# Mutating a minibinder against an exo-alpha-sialidase

The target was an exo-alpha-sialidase from the Bacteroidota/Chlorobiota group, possibly a single domain of it.

Target sequence: MHGELNSGKHLFGSDDYGKTWHFIDTPISPANESKVVELVDGSWMVNARANKNKIRYVHISSDEGETWISKPEPSLIDPGCNASFIRYTSVEDGFKKNRLLFSNSKMEKGRKNMTVRISYDEGKTWSEGKTIYTGGSAYSSMTILKNGDIGLFFEKDGYKENPFLSFSLSWLSDGKDSYIKPSI

Starting binder sequence: RLLLLADEESIPIVYDQDSGRHYLLTIFRLSDDDLRVTVRELTDEEVIEVMRRMMANGYNVQVIRFRRR

Computed backbone of the complex, before any changes:
């Protein structure tokens, strides 16, 4: 439900697992369609669509949104399109590694080549990624499935199809990594 | 803590890593300091259908992992 949200982009935080939320003023640019992750050191990273720049931008706050450092992210080429950026696992949660995931149309221009990438260092570097579909691809969103597989929805071939695909961490990492649910 | 970037086109889904459950959130901003949130648990089938339907309508579906510890 969207009825009472202001137009434009807003950061919201919750300290009680989603029961209550508070507004956080976020003077960052460029920040078209963006996603946010809290990094393991407590800082906040926004991965942002930057329509004019052929790449993603990253905005980082180490003071709970009071101030931001903004940098282009040239390793994440992007045609100015909505992407997905999520926390997959963390050591704090009992996994062996910290893992972030990113998906987009891996192109500087044109909406094609849906690709998923992984970062093991909290977004400092990203894998080259694995391409899900080389054809027309636009918006994407990922979730984590019960078995630890990754679910990906994306707009395919002129925005008329929204397929769901799932794949394992093992597939994404060419067998070099695997999902092991903590015993707790 | 949970963080969410939202606009009028955003659909937040929260994933609880401990339980494996997904929740659909609806956030209303009634004033600068008054946010109301409703929460609806989604079954596994509902997660897929909600994500598919909302993306087909042009919404920005955002999945946020719970951080309990």
């Amino acid at each position: 439900m969207h009825g009472e949200l202001n137009s434009g982009k807003h950061l919201f935080g919750s300290d009680d697992y989603g029961k209550t939320w508070h507004f956080i003023d976020t003077p960052i640019s460029p920040a078209n369609e963006s996603k946010v992750v809290e990094l393991v050191d407590g800082s906040w990273m926004v991965n942002a669509r930057a329509n004019k720049n052929k790449i993603r931008y990253v905005h980082i706050s180490s003071d709970e949104g009071e101030t931001w450092i903004s940098k282009p992210e040239p390793s994440l080429i992007d045609p100015g399109c909505n992407a997905s950026f999520i926390r997959y696992t963390s050591v704090e949660d009992g996994f062996k590694k910290n893992r972030l995931l990113f998906s987009n149309s891996k192109m500087e221009k044109g909406r094609k080549n849906m690709t998923v990438r992984i970062s093991y260092d909290e977004g400092k570097t990203w894998s080259e990624g694995k391409t899900i579909y080389t054809g027309g691809s636009a918006y994407s969103s990922m979730t984590i499935l019960k078995n630890g597989d990754i679910g990906l929805f994306f707009e395919k071939d002129g925005y008329k199809e929204n397929p769901f695909l799932s794949f394992s961490l093992s597939w994404l990492s060419d067998g070099k990594d695997s999902y092991i649910k903590p015993s707790i | 803590r949970l963080l969410l970037l939202a606009d009028e086109e955003s659909i937040p889904i929260v994933y609880d890593q401990d339980s494996g459950r997904h929740y659909l959130l609806t956030i209303f901003r009634l004033s600068d300091d008054d946010l109301r949130v409703t929460v609806r648990e989604l079954t596994d089938e509902e997660v897929i259908e909600v994500m598919r339907r909302m993306m087909a309508n042009g919404y920005n579906v955002q999945v946020i992992r719970f951080r309990r510890r």

Every structure and outcome here was predicted by computer, and none was measured in a laboratory.

## Round 1: p.Glu8His

Histidine replaced Glu8 in a binder loop. The starting design could not be placed reliably on the target, so the glutamate had no known partners. The calculation was about indifferent to the mutation, and the placement remained uncertain. The starting design was retained.

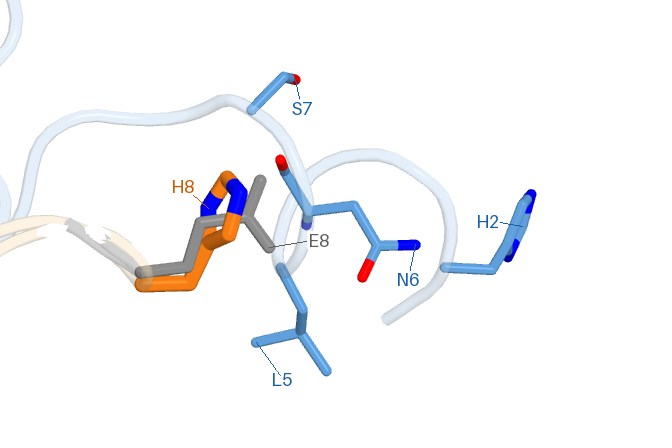
The p.Glu8His site near target His2, Leu5, Asn6 and Ser7, with the old side chain gray, the new one orange and target residues blue. These views use one predicted model apiece and draw its polar contacts as dashes; only those that persist from model to model count as bonds in the text.

## Round 2: p.Pro12Ala

Pro12, in the binder's second strand and likewise without assignable contacts, became alanine. The result was a far better predicted binder and became the best design so far. Ala12 made no consistent contact with the target, so the benefit was probably indirect. Proline lacks a backbone NH and restricts the chain, and removing it may have let the sheet form properly.

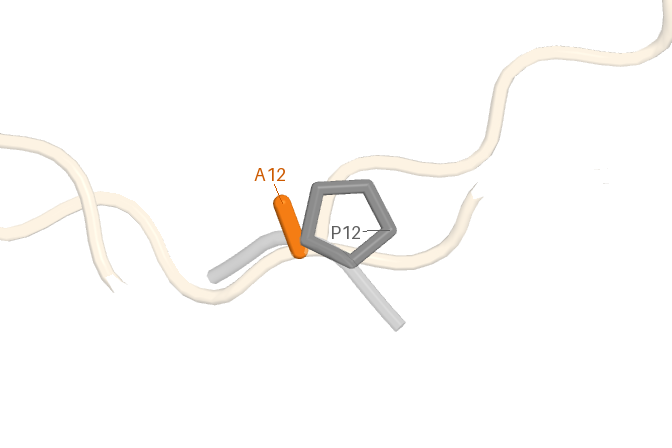
The p.Pro12Ala site, with no target residue near enough to draw.

## Round 3: p.Arg29Lys

Lysine replaced Arg29, which lay against target Phe12 and Phe23 from the binder's third strand. The calculation disfavored this, and it was dropped. Lys29 kept both partners and added target His10, but binder Leu4 lost target Trp21 and binder Leu5 lost target Lys9. Arginine's flat guanidinium group may suit these rings better than lysine's amine.

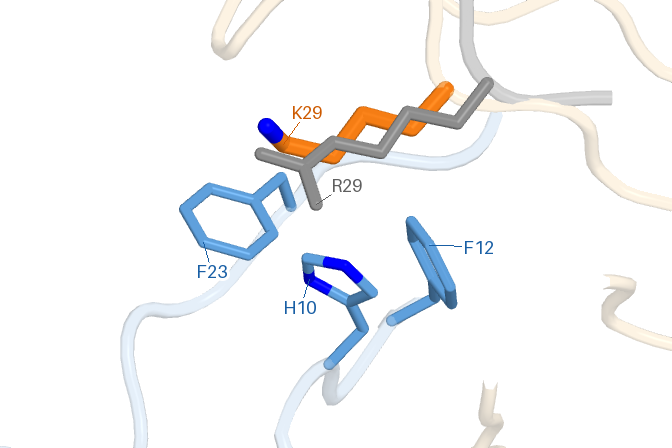
The p.Arg29Lys mutation with target His10, Phe12 and Phe23.

## Round 4: p.Arg65Trp

Arg65, in the binder's fifth strand, was changed to tryptophan. It had formed a salt bridge with target Asp93 and a hydrogen bond to Ser90, while touching the similarly charged Arg87. The mutant was a poorer predicted binder and was set aside. Trp65 rested on target Arg87 and Asp93 without the polar bonds, whose loss apparently outweighed any relief from charge repulsion.

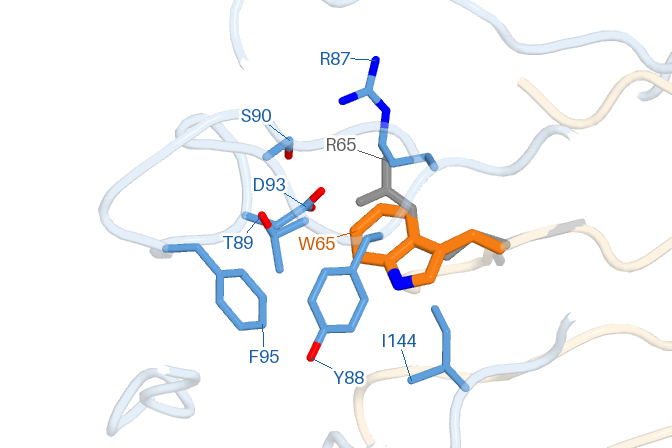
The p.Arg65Trp mutation amid target residues including Arg87, Ser90 and Asp93.

## Round 5: p.Leu25Tyr

Tyrosine replaced Leu25, a third-strand binder residue touching target Trp21. The mutation was disfavored by the calculation and not kept. Tyr25 reached target Gly18 as well as Trp21, but distant contacts were reshuffled, and binder His22 lost its hydrogen bond to target Thr143. The larger ring may have nudged the binder out of position.

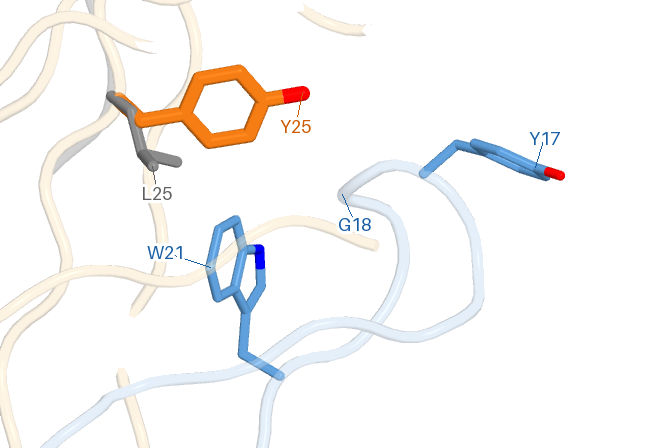
The p.Leu25Tyr mutation with target Tyr17, Gly18 and Trp21.

## Round 6: p.Ile27Ser

Further along that strand, binder Ile27 nestled against target Phe12 and Trp21 and was mutated to serine. This gave a far poorer predicted binder, which was discarded. Ser27 held neither ring, and binder Ser10, Arg29 and Asp32 also lost contacts with the aromatic patch. A small polar side chain probably left a gap in a hydrophobic core.

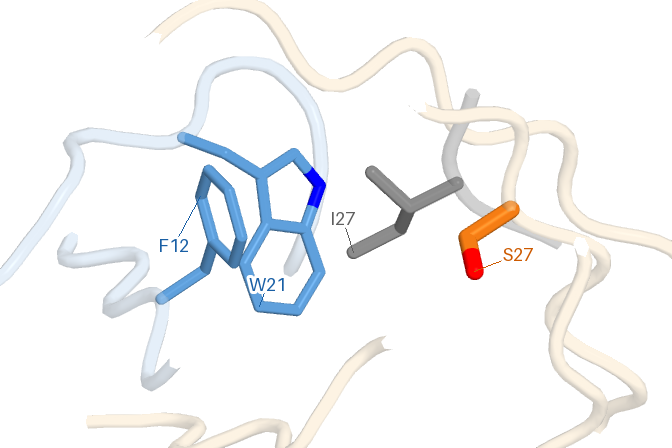
The p.Ile27Ser mutation with target Phe12 and Trp21.

## Round 7: p.Asn60Tyr

Binder loop residue Asn60, which hydrogen-bonded to target Lys35, Asn82 and the Ser34 backbone, became tyrosine. The calculation disfavored the mutation, leaving the best design so far unchanged. Tyr60 merely leaned on target Glu33. A compact amide that both donates and accepts hydrogen bonds seemed to fit this polar site better than a bulky ring.

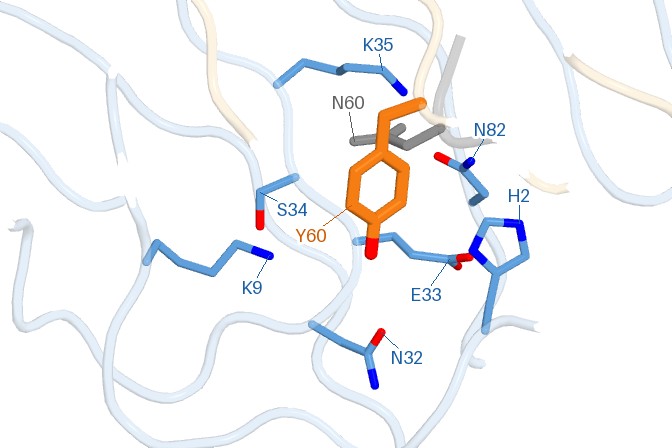
The p.Asn60Tyr mutation amid target residues including Glu33, Ser34, Lys35 and Asn82.

## Round 8: p.Ala6Phe

Phenylalanine replaced Ala6, a binder loop residue that touched target Phe12 and shared a backbone hydrogen bond with target His10. The result was a poorer predicted binder and was not retained. Phe6 preserved both interactions, but binder Ser10 lost target Phe12 and binder Asp32 lost target Phe23. The extra bulk may have crowded them away.

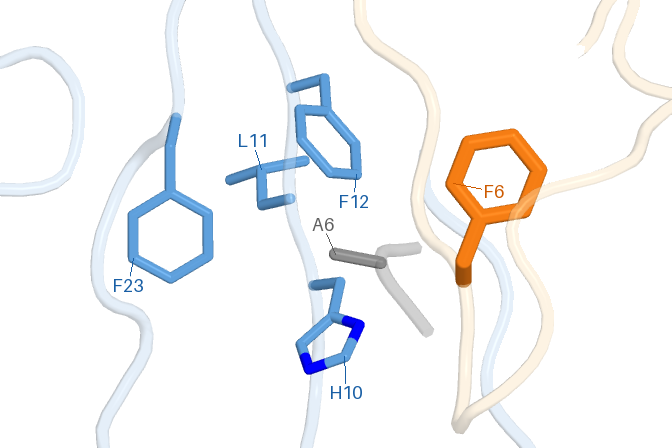
The p.Ala6Phe mutation with target His10, Leu11, Phe12 and Phe23.

## Round 9: p.Ser10Lys

Ser10, which touched target Phe12 from the binder's second strand, became lysine. The calculation strongly disfavored this, and it was dropped. Lys10 still met Phe12, but binder Arg29 no longer did, and binder Arg67 traded its salt bridge with target Glu92 for a backbone hydrogen bond to Asp93. A long, positive side chain may have displaced Arg29 from the ring.

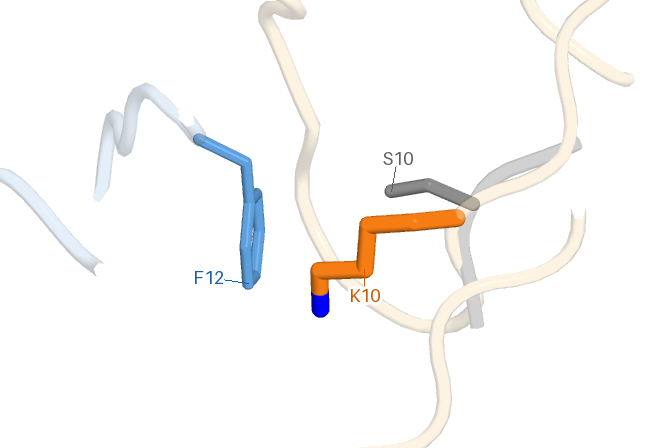
The p.Ser10Lys mutation with target Phe12.

## Round 10: p.Gln62Ala

Gln62, lying against target Lys35 from the binder's fifth strand, was shortened to alanine. A far poorer predicted binder resulted and was set aside. Ala62 still touched Lys35, so the local contacts did not explain the size of the drop. Binder Leu4, Ala6 and Asp32 lost contacts with the target's aromatic patch, hinting at a wider shift.

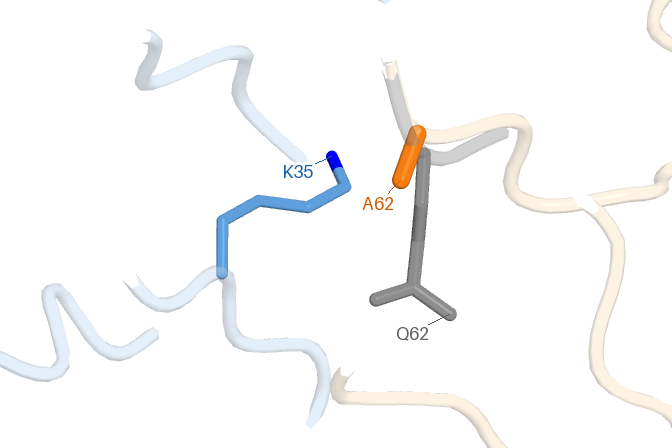
The p.Gln62Ala mutation with target Lys35.

## Round 11: p.Arg1Lys

Lysine replaced the binder's N-terminal Arg1, which formed salt bridges with target Asp15, Glu38 and Glu64 and rested on Trp44. The calculation was roughly neutral, so arginine stayed. Lys1 kept the Asp15 bridge and the Trp44 contact, and bonded to Glu38 through its backbone. Either positive residue appeared adequate for this acidic patch.

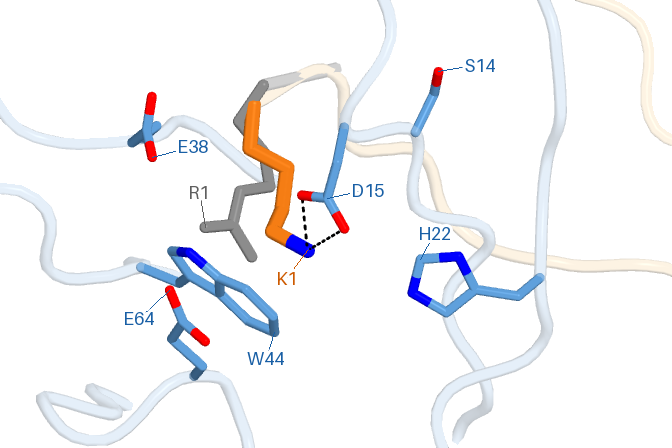
The p.Arg1Lys mutation amid target residues including Asp15, Glu38, Trp44 and Glu64.

## Round 12: p.Leu35Thr

Leu35, in the binder's fourth strand, contacted target Phe12, Trp21 and His22 and was changed to threonine. The mutation was disfavored by the calculation and discarded. Thr35 retained only Phe12, probably because it was too short and polar to fill the space beside these rings.

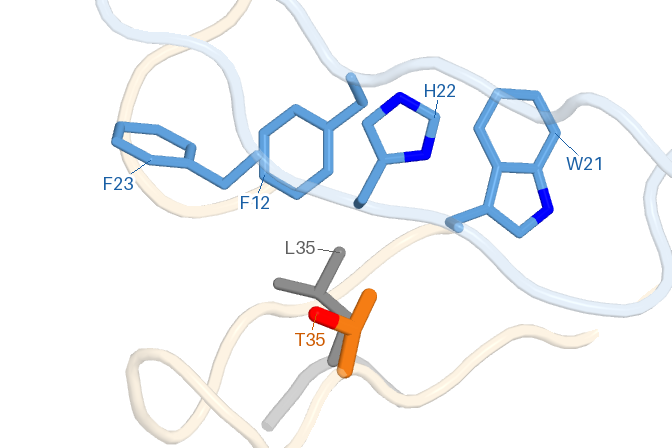
The p.Leu35Thr mutation with target Phe12, Trp21, His22 and Phe23.

## Round 13: p.His22Tyr

Tyrosine replaced the binder's third-strand His22, which hydrogen-bonded to target Thr143 and the Ile144 backbone. The calculation favored the mutation, making this the best design so far. Tyr22 gave up Thr143, kept the Ile144 bond and lay against target Lys146. Binder Gly20 and Asp44 also gained contacts with Lys146, and binder Gln17 bonded to target Asp93. Although a few contacts elsewhere disappeared, the longer ring seemed to help gather the binder around that lysine.

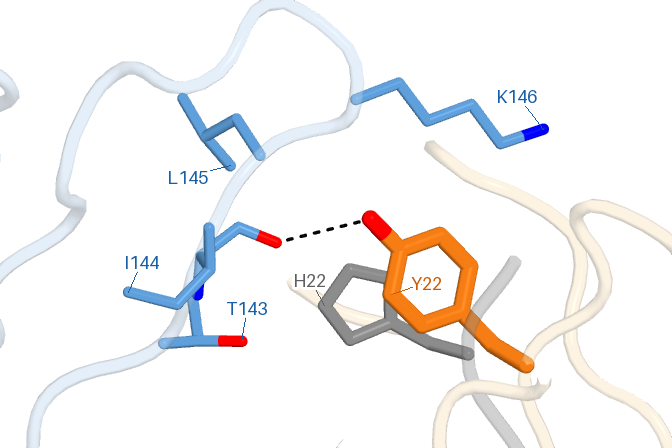
The p.His22Tyr mutation with target Thr143, Ile144, Leu145 and Lys146.

## Round 14: p.Leu35Phe

On the design carrying Ala12 and Tyr22, binder Leu35 still touched target Phe12, Trp21 and His22, and now became phenylalanine. This was a poorer predicted binder, so leucine stayed. Phe35 contacted target Phe12, His22 and Phe23 but, like threonine, missed Trp21. With both a smaller and a larger residue faring worse, leucine's shape probably mattered.

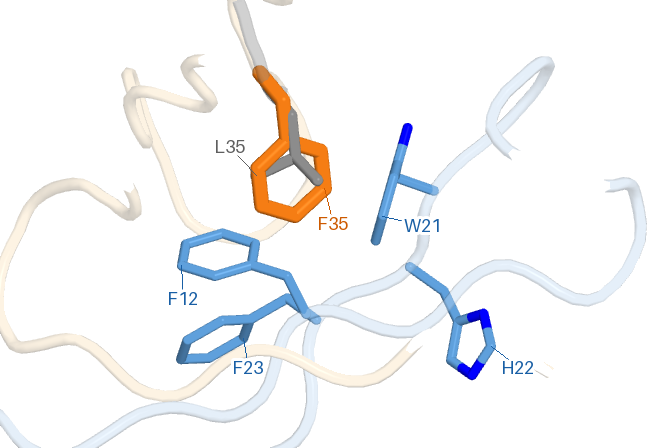
The p.Leu35Phe mutation with target Phe12, Trp21, His22 and Phe23.

## Round 15: p.Asp44Glu

Asp44, in the binder's helix, touched target Lys146 and formed a salt bridge with it. It was lengthened to glutamate. The mutant was a better predicted binder and became the best design so far. Glu44 lost the bridge but rested on target Leu145 and Lys146 and hydrogen-bonded to the Lys146 backbone, as binder Tyr22 now did too. The extra methylene probably supplied the reach, and glutamate also tends to suit helices better than aspartate.

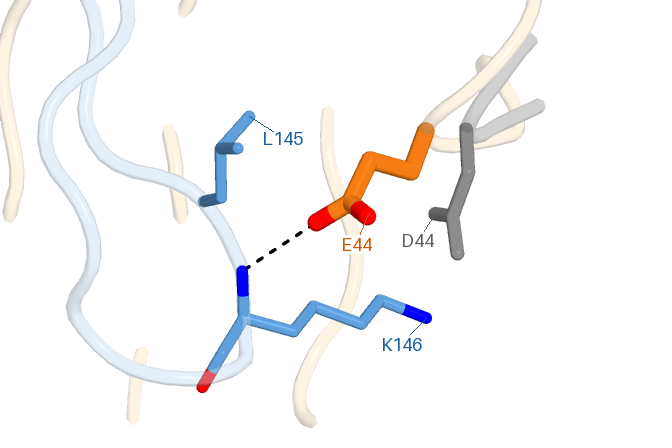
The p.Asp44Glu mutation with target Leu145 and Lys146.

## Round 16: p.Val39Phe

Phenylalanine replaced Val39, a fourth-strand binder residue with no consistent target contact. The calculation showed no real preference, and valine was retained. Phe39 only grazed target Gly18, apparently too little to matter.

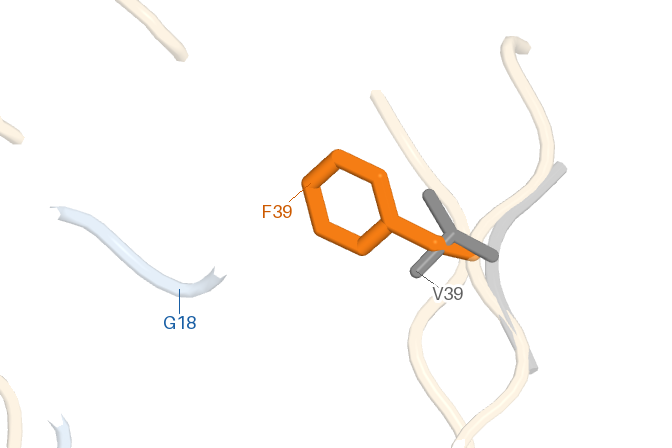
The p.Val39Phe mutation with target Gly18.

## Round 17: p.Met55Leu

Met55, in the binder's helix, became leucine. It had lain across target Tyr139, Ser140, Ser141, Phe153, Phe154 and Asn162. The mutant was about equally good as a predicted binder and was not carried forward. Leu55 lost target Ser141 and Asn162 but gained Glu155 and kept the aromatic partners, suggesting that either hydrophobic side chain could serve.

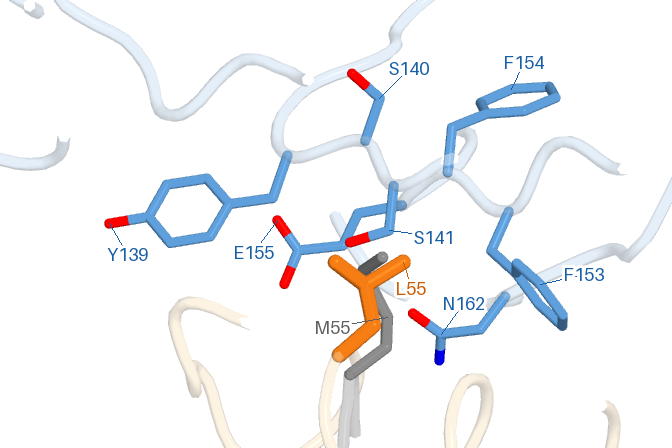
The p.Met55Leu mutation with target Tyr139, Ser140, Ser141, Phe153, Phe154, Glu155 and Asn162.

## The final design

The best design overall combined p.Pro12Ala, p.His22Tyr and p.Asp44Glu. It was a far better predicted binder than the start and had a confidently modelled interface.

Final binder sequence: RLLLLADEESIAIVYDQDSGRYYLLTIFRLSDDDLRVTVRELTEEEVIEVMRRMMANGYNVQVIRFRRR

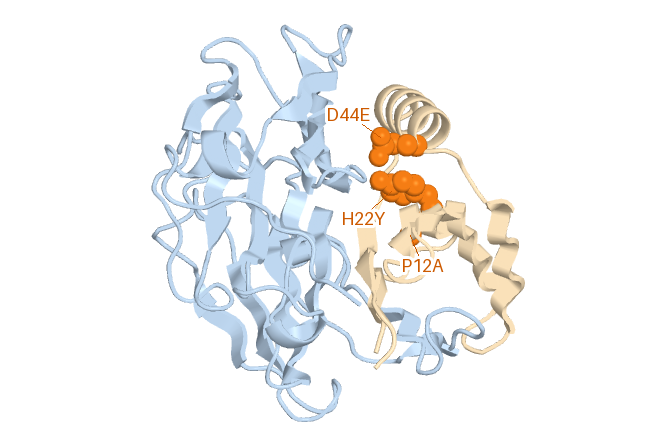
The final complex, with the target pale blue, the binder pale orange and side chains differing from the start as orange spheres.

## What the predictions favor against this target

On the target's aromatic patch of Phe12, Trp21 and Phe23, the predictions favored binder Leu25, Ile27 and Leu35 as fitted aliphatic side chains, with arginine at 29 and small residues at 6 and 10. The binder's Leu2, Leu4 and Ala6 paired through backbone hydrogen bonds with target Ser14, Phe12 and His10, though those leucines were never varied.

Around target Ile144 to Lys146, the predictions favored binder Tyr22 and Glu44, which combined packing with hydrogen bonds to the target backbone. They also preferred binder Asn60 and Gln62 beside target Lys35, and a polar arginine over tryptophan at 65. Binder position 1 accepted arginine or lysine against the acidic patch, and position 55 accepted methionine or leucine against target Phe153.

The predictions argued most strongly against proline in the binder's strand at 12, lysine at 10, serine at 27 and alanine at 62. Large aromatic replacements at 6, 25, 35, 60 and 65 were also disfavored, even where they reached new target residues.